The starting design is an 86-residue helical minibinder modelled against an antitoxin Xre/MbcA/ParS-like toxin-binding domain-containing protein from Comamonadaceae. The structures and binding effects described here are computed, not measured, and may be mistaken.

Target sequence: MTRDIYVSAAEAAALLREGQQYRHDRLRAADMITVEEAGLIMGVDDSTIAAWIVAGKCIGLGDPDGAMKLPRWQFEPSAWSSIQRIGRSLGTRDCWQIFDFLETPASALGGLTPRVALEQGMPVQRVLAAATAYAH

Starting design: MRKLSEEEKKRVKEIFREAGIDDRGAEQFLRIARENEVDDPWDFNLIWQRIVAHNLYGVRDSKEAKRVARKYEGKFRELIKIIKER

The two are predicted to dock like this:
């Protein structure tokens, strides 16, 4: 029995447009701050924030149209110390993939997102285990 | 997407086969990515989710595709290493 796996050019274009629209809208949400704002929060200059993003210490999200945006909540003590370790457990340095993991409900976390699990004080080791399982 | 070598294409097909998807699925992935000049891993993942969900679960809805493709995220990460590494 042959399953039809065809995705038309129109379907592919629509899928990709939907993804771009999602990212565009997500970056304009109230929890997204600029590099300058992140620097003010953390007491460092813009170049230090940029270096942290390159090193995987924090999440910086870009889109084709614009400036880098950063999720504000990652700078809370509950999340800040864990970001780099989470990326390593996921096996990726792609900030959109790390961000998506952090905001996707996981059954290993009782249906919580990893972001909310960290905010509620769940042991970091349980979130790291979920990241490892997610990557496999 | 950058132009892949024949060896890289072979490895992509192997990854799809390991997920239970025949070469037509892999070829469709590569065609869509190339034709749409896909470069962002997030967009590669959208295509991956759609092909995995449709091929293995008969699902066409984007949100449901993400849900059912979740257990294949490890295979996607292998795929993205090939596509984004030199």
């Amino acid at each position: 029995m042959t399953r039809d796996i065809y995705v038309s050019a129109a379907e592919a274009a629509a899928l990709l447009r939907e993804g771009q629209q999602y990212r565009h809208d997500r970056l304009r949400a109230a929890d997204m701050i600029t590099v300058e704002e992140a620097g003010l929060i953390m007491g460092v200059d813009d170049s230090t924030i940029a270096a942290w993003i390159v090193a995987g210490k924090c999440i910086g999200l870009g889109d084709p149209d614009g400036a880098m945006k950063l999720p504000r909540w990652q700078f809370e003590p509950s999340a800040w110390s864990s970001i780099q370790r989470i990326g390593r457990s996921l096996g990726t340095r792609d900030c959109w993939q790390i961000f998506d993991f952090l905001e996707t409900p996981a059954s290993a976390l009782g249906g919580l997102t990893p972001r909310v699990a960290l905010e509620q004080g769940m042991p970091v080791q349980r979130v790291l285990a979920a990241a490892t399982a997610y990557a496999h | 997407m950058r132009k892949l070598s024949e060896e890289e294409k072979k490895r992509v097909k192997e990854i799809f086969r390991e997920a239970g998807i025949d070469d037509r699925g892999a070829e469709q992935f590569l065609r869509i990515a190339r034709e749409n000049e896909v470069d962002d891993p997030w967009d590669f993942n959208l295509i991956w989710q759609r092909i995995v969900a449709h091929n293995l679960y008969g699902v066409r809805d984007s949100k449901e595709a993400k849900r059912v493709a979740r257990k294949y995220e490890g295979k996607f990460r292998e795929l993205i290493k090939i596509i984004k590494e030199r």

The binder's third helix runs through the middle of the interface. Its Trp42 lies against target Tyr22, Arg23 and Trp96, its Asp43 pairs with target Arg23, and its Leu46 and Ile47 cover target Leu15 and Leu16. On one side, the second helix meets the target's N-terminal loop at Ile5, Tyr6 and Val7. On the other, the fourth and fifth helices reach target Gln97, Asp100 and Tyr134.

The first candidate carries N55V, and the predicted effect on binding is no change. In the third helix, binder Asn55 rests against target Ile5. Valine meets target Tyr6 instead, and neighbouring binder His54 gains contact with that tyrosine and a hydrogen bond to its backbone. The rearrangement seems to be an even trade, and the starting design stays.

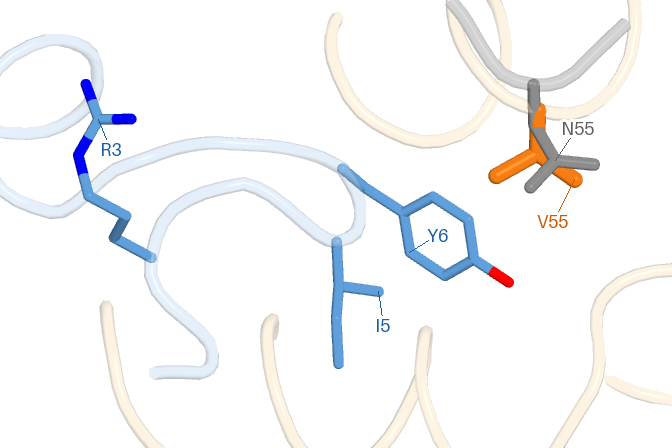
N55V beside target Arg3, Ile5 and Tyr6, with the old side chain in gray, the new one in orange and target residues in blue. Each close-up shows one of several predicted models, with close polar atoms joined by dashes; some don't hold up in repeat predictions, and the text doesn't count them.

D43G is predicted to make a far looser binder than the best design so far. Binder Asp43 lies against target Leu16 while forming a salt bridge with Arg23. Glycine can do neither and also tends to destabilize helices, either of which could explain why this candidate has no reliable placement on the target. Aspartate is kept.

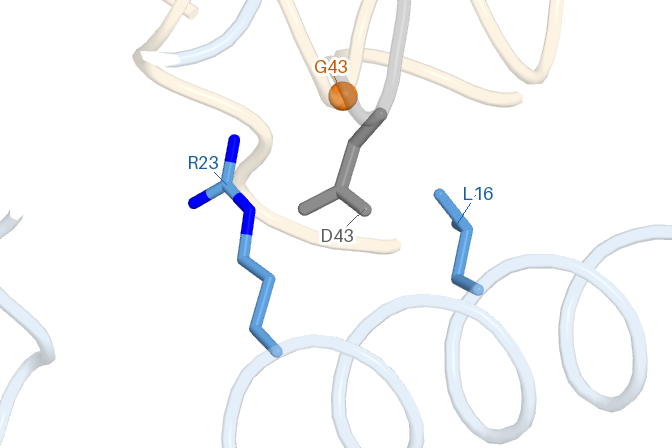
D43G with target Leu16 and Arg23.

Bearing I47T, the binder is expected to hold the target much less strongly. Binder Ile47 makes a hydrophobic contact with target Leu16, and with threonine the complex can no longer be modelled with confidence. A smaller, more polar side chain probably covers the leucine poorly, so the mutation is dropped.

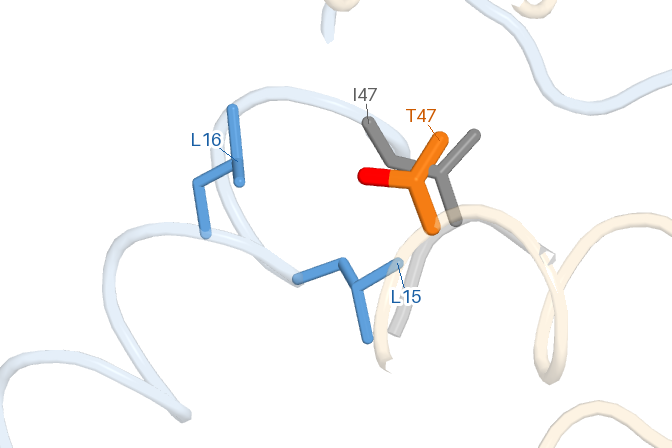
I47T with target Leu15 and Leu16.

Given R24W and I32W together, predicted binding drops sharply. Both sit in the second helix, where binder Arg24 has no steady partner and Ile32 fits against target Val7 and Ala12. The candidate has no dependable bound arrangement and is set aside. Tryptophan may be too bulky for the space at position 32, although the two mutations cannot be judged separately.

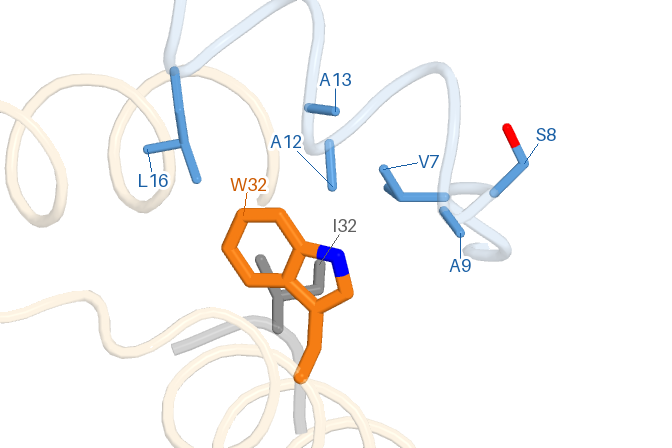
I32W, laid onto the earlier design's pose, near target Val7, Ala12 and Leu16.

The candidate with D40F and D43G is predicted to be a far worse binder. Binder Asp40, in the loop before the third helix, sits near the like charge of target Asp94. Removing that repulsion might help, but the salt bridge from binder Asp43 goes too, and no convincing complex emerges. Since D43G fares very badly alone, this says little about Phe40. Neither mutation is kept.

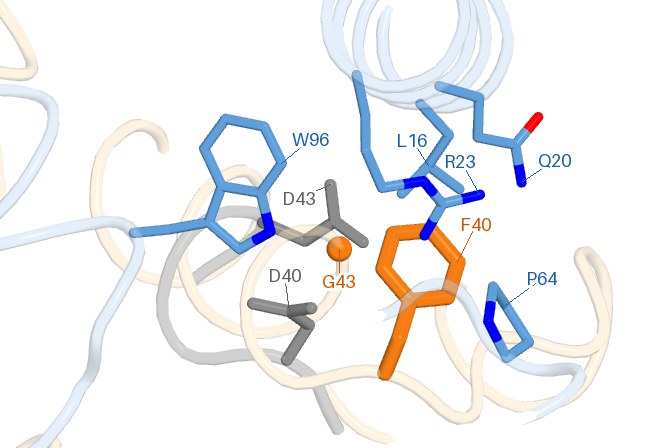
D40F and D43G among target Leu16, Gln20, Arg23, Pro64 and Trp96.

For R70N with R77Q, the binding prediction is essentially no change. In the fourth helix, binder Asn70 touches target Tyr134 as the arginine does. In the fifth, Gln77 keeps the hydrogen bond to target Gln97 but gives up contact with Leu90 and Thr92, including a bond to the Leu90 backbone. Binder His54 also leaves target Ile5. These contacts appear dispensable, but with nothing gained the starting design stays.

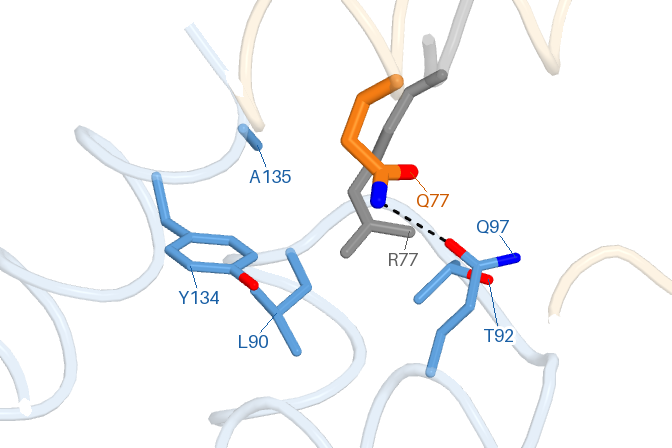
R77Q with target Leu90, Thr92, Gln97, Tyr134 and Ala135.

W42S with G74Q is expected to give a looser binder than the best design so far. Serine retains target Arg23 but loses Tyr22 and Trp96, while binder position 74, in the fifth helix, only grazes the target's C-terminal end with either residue. Binder Pro41 and Glu73 also lose target Asp94 and Tyr134, respectively. Lost aromatic packing is a plausible cause, though G74Q may contribute. The pair is dropped.

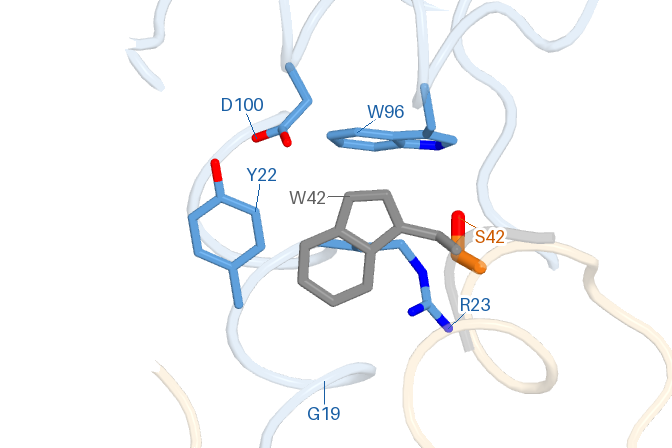
W42S with target Gly19, Tyr22, Arg23, Trp96 and Asp100.

With G58R, the binder is modelled as binding less strongly. Binder Gly58, in the loop after the third helix, has no lasting target contact, whereas arginine reaches target Asp4. That added contact does not explain the loss. The loop may need a backbone shape that glycine adopts more easily, and glycine stays.

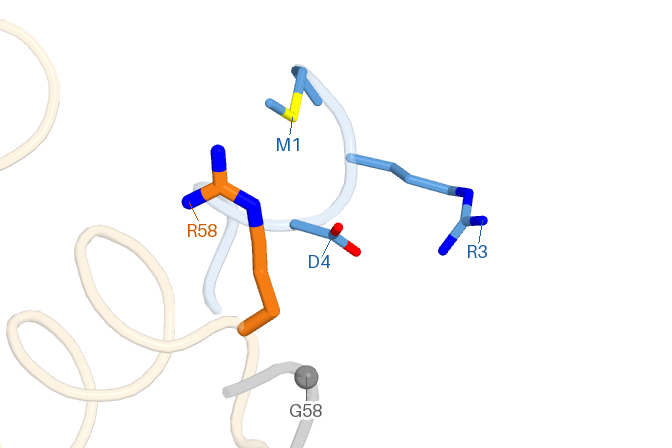
G58R near target Met1, Arg3 and Asp4.

Computed binding falls steeply with W42I. The broad ring of binder Trp42, which spans target Tyr22, Arg23 and Trp96, gives way to a short, branched side chain, and the binder's placement becomes uncertain. This suggests that the aromatic rings and arginine of this site prefer a flat partner to a merely hydrophobic one. The mutation is rejected.

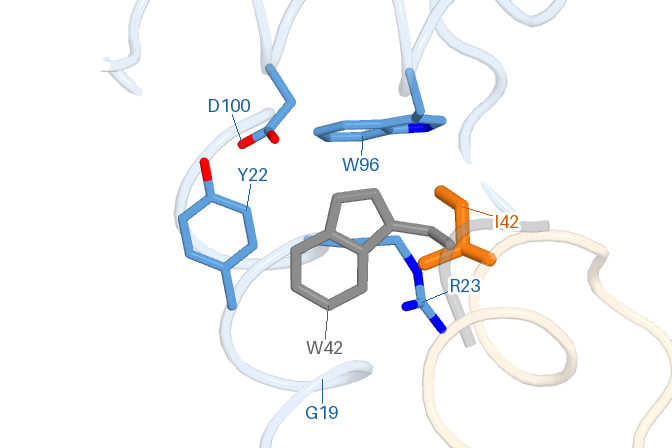
W42I facing target Tyr22, Arg23 and Trp96.

W42L with F76L makes what is predicted to be a much worse binder. Leucine removes the ring from the same site, while binder Phe76, in the fifth helix, only brushes target Gln97 beforehand. No trustworthy complex results, and neither mutation is kept. The outcome fits a need for an aromatic residue at position 42, but F76L could also disturb the binder's own packing.

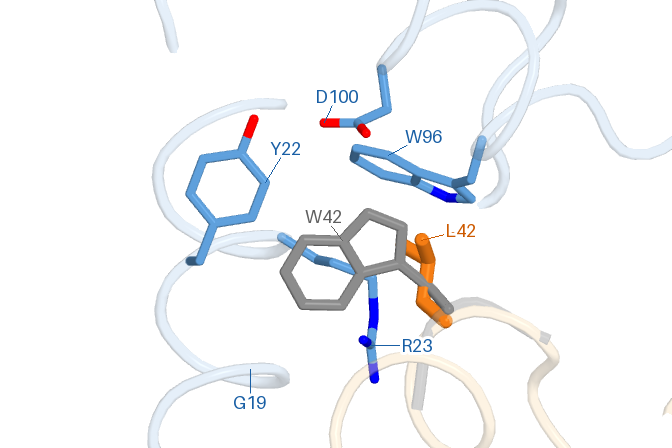
W42L facing target Tyr22, Arg23 and Trp96.

The binding prediction for Q28N is a gain. In the second helix, binder Gln28 lies against target Tyr6 and Val7 and hydrogen-bonds to the backbone of Ile5. Asparagine keeps the packing and bonds to the backbone of Val7 instead, while binder Arg24 replaces His54 against target Ile5. An amide shorter by one carbon may fit this loop's backbone better. This candidate becomes the best design so far.

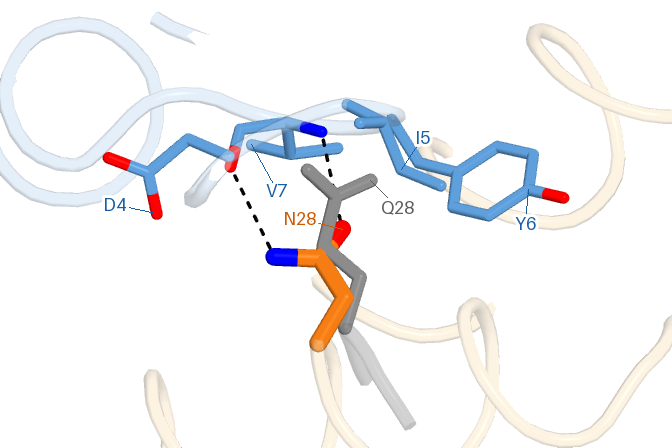
Q28N alongside target Asp4, Ile5, Tyr6 and Val7.

Adding I47A and R77Y is predicted to loosen binding greatly. Alanine removes most of the side chain that covers target Leu16, and tyrosine replaces an arginine that touches target Thr92 and bonds to the Leu90 backbone. The candidate cannot be placed reliably and is dropped. The I47T result makes position 47 a suspect, but a poor fit for tyrosine is also possible.

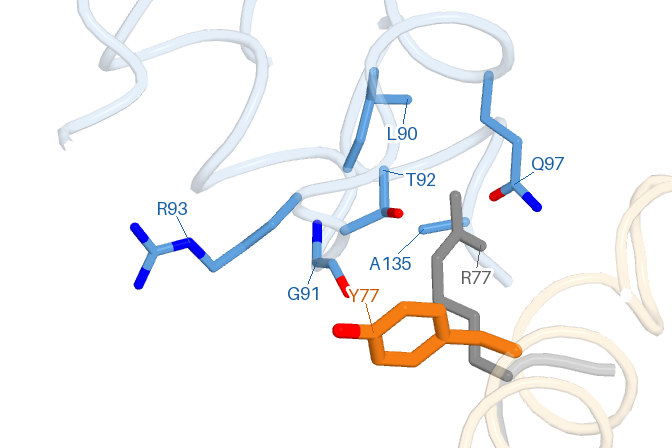
R77Y, laid onto the earlier design's pose, near target Leu90, Thr92 and Gln97.

Bearing L46M and I47T, the binder is expected to bind far less strongly. Binder Leu46 and Ile47 form the hydrophobic patch over target Leu15 and Leu16, and with both changed there is no well-defined complex. I47T alone is very damaging in the starting design and may account for this too. Methionine evidently does not rescue it, and both original residues stay.

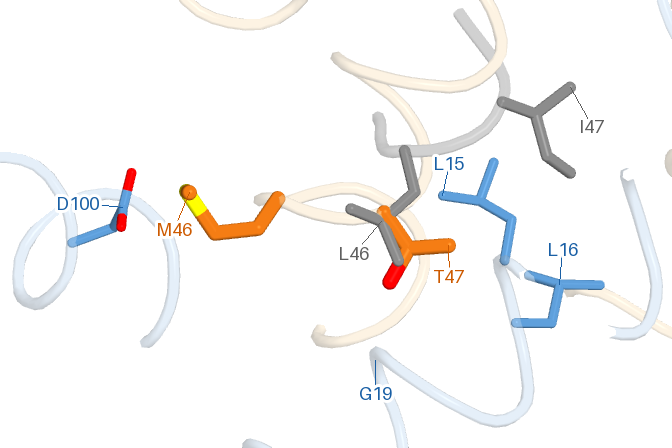
L46M and I47T, laid onto the earlier design's pose, with target Leu15, Leu16, Gly19 and Asp100.

Given K9R, predicted binding stays level. This position in the binder's first helix has no steady contact with the target as lysine or arginine, and its charge is preserved. Elsewhere, binder Arg24 trades target Ile5 for a hydrogen bond to Tyr6, and binder His54 returns to Ile5, with no apparent net effect. The mutation is not carried forward.

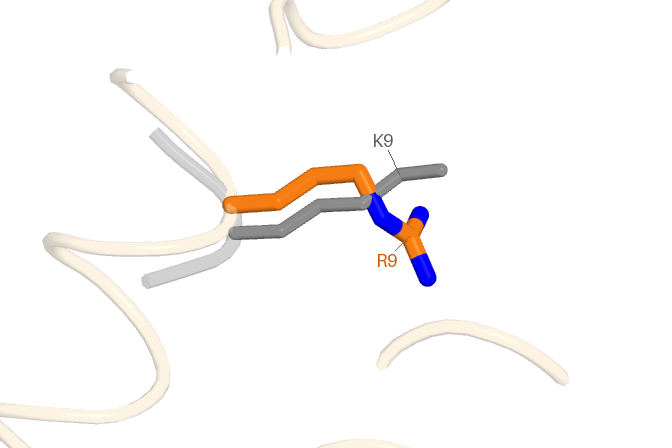
K9R, with no target residue close enough to be drawn.

W42F yields what is predicted to be a better binder. In the best design so far, binder Trp42 touches target Tyr22, Arg23, Trp96 and Asp100. Phenylalanine gives up Asp100, keeps the others and gains Gly19. The smaller ring may settle closer to the target helix where glycine leaves room, while retaining the aromatic face that serine, isoleucine and leucine lack. W42F is carried forward with Q28N.

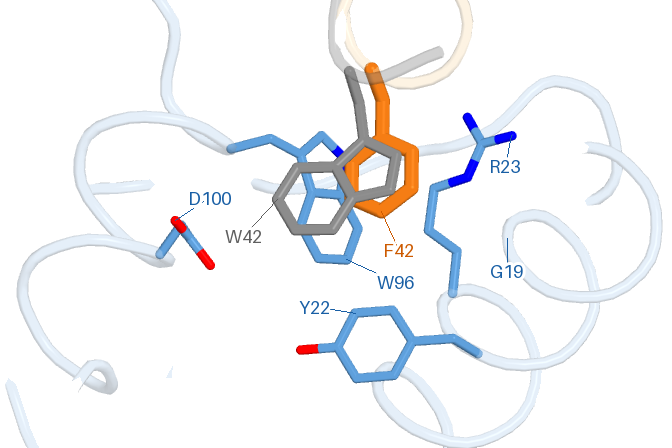
W42F with target Gly19, Tyr22, Arg23, Trp96 and Asp100.

For D40Q, the computed effect on binding is no change. Binder Asp40 now forms a salt bridge with target Arg23, which glutamine replaces with a hydrogen bond. Binder Ser62 and Arg77 gain hydrogen bonds to target Glu18 and Gln97, respectively, and binder Glu73 meets target Tyr134. The charge at position 40 seems optional, perhaps because binder Asp43 can still pair with the arginine. Aspartate stays.

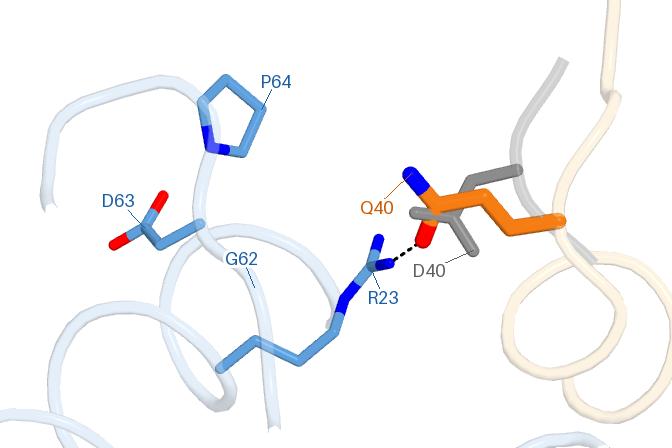
D40Q near target Arg23, Gly62, Asp63 and Pro64.

N45Q with N55V is predicted to make a tighter binder than the best design so far. In the third helix, binder Asn45 hardly reaches target Gln97, whereas the longer glutamine hydrogen-bonds to both Gln97 and Tyr134. Val55 turns a glancing contact with target Ile5 into packing against Ile5 and Tyr6. Binder Lys66 also gains packing and a hydrogen bond with target Thr104, and binder Arg70 bonds to the backbone of target Pro105. N55V alone is neutral in the starting design, which hints that glutamine's reach matters, but the background differs and N45Q is not tested alone. Both are kept.

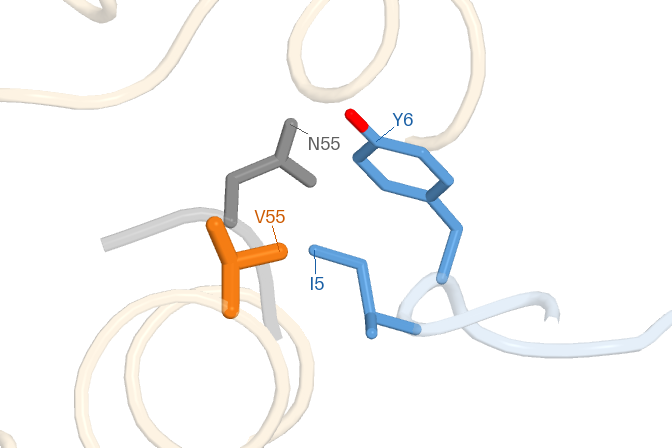
N55V against target Ile5 and Tyr6.

With N28Y, the binder is expected to bind much less strongly. Like asparagine, binder Tyr28 lies against target Tyr6 and Val7 and bonds to the Val7 backbone, and the backbone of binder Gly25 gains a bond to Tyr6. However, binder Ile32 and Ile51 lose target Val7, and binder Gln45 loses its bond to target Tyr134. The large ring may keep its own contacts while prying others apart. Asparagine stays.

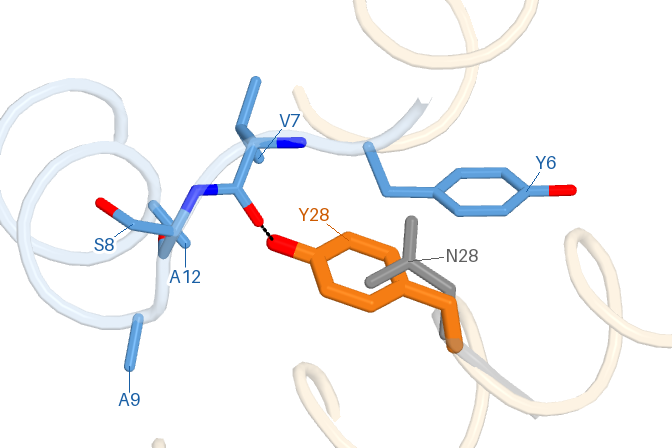
N28Y with target Tyr6, Val7, Ser8, Ala9 and Ala12.

The best design overall carries Q28N, W42F, N45Q and N55V. It is predicted to bind far better than the starting design, with a confidently modelled interface.

Final design: MRKLSEEEKKRVKEIFREAGIDDRGAENFLRIARENEVDDPFDFQLIWQRIVAHVLYGVRDSKEAKRVARKYEGKFRELIKIIKER

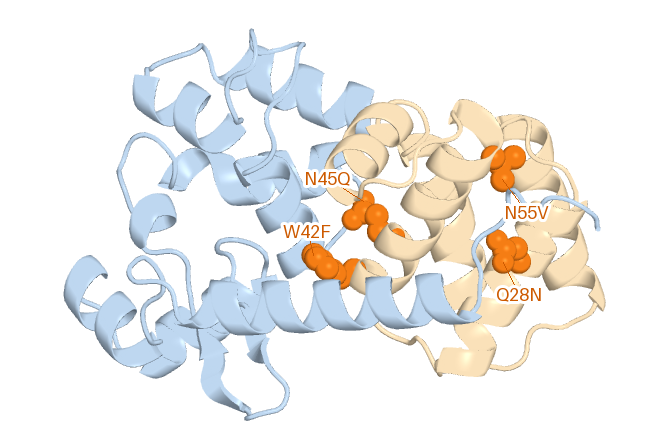
The whole final complex, with the target in pale blue, the binder in pale orange and the side chains changed by Q28N, W42F, N45Q and N55V as orange spheres.

Against this target, the predictions favor a binder anchored by its third helix. They favor an aromatic ring at position 42, phenylalanine over tryptophan, against target Gly19, Tyr22, Arg23 and Trp96. Next to it belong an aspartate at 43 for target Arg23 and full-sized hydrophobic side chains at 46 and 47 over target Leu15 and Leu16. Around that core, they favor a short amide at 28 for the backbone of target Val7, and glutamine at 45, reaching target Gln97 and Tyr134, together with valine at 55 against target Ile5 and Tyr6. Binder positions 9, 40, 70 and 77 tolerate some polar replacements without predicted benefit. The predictions argue against a non-aromatic residue at 42, glycine at 43, a smaller or polar residue at 47, tyrosine at 28, arginine at 58, and tryptophans at 24 and 32 together.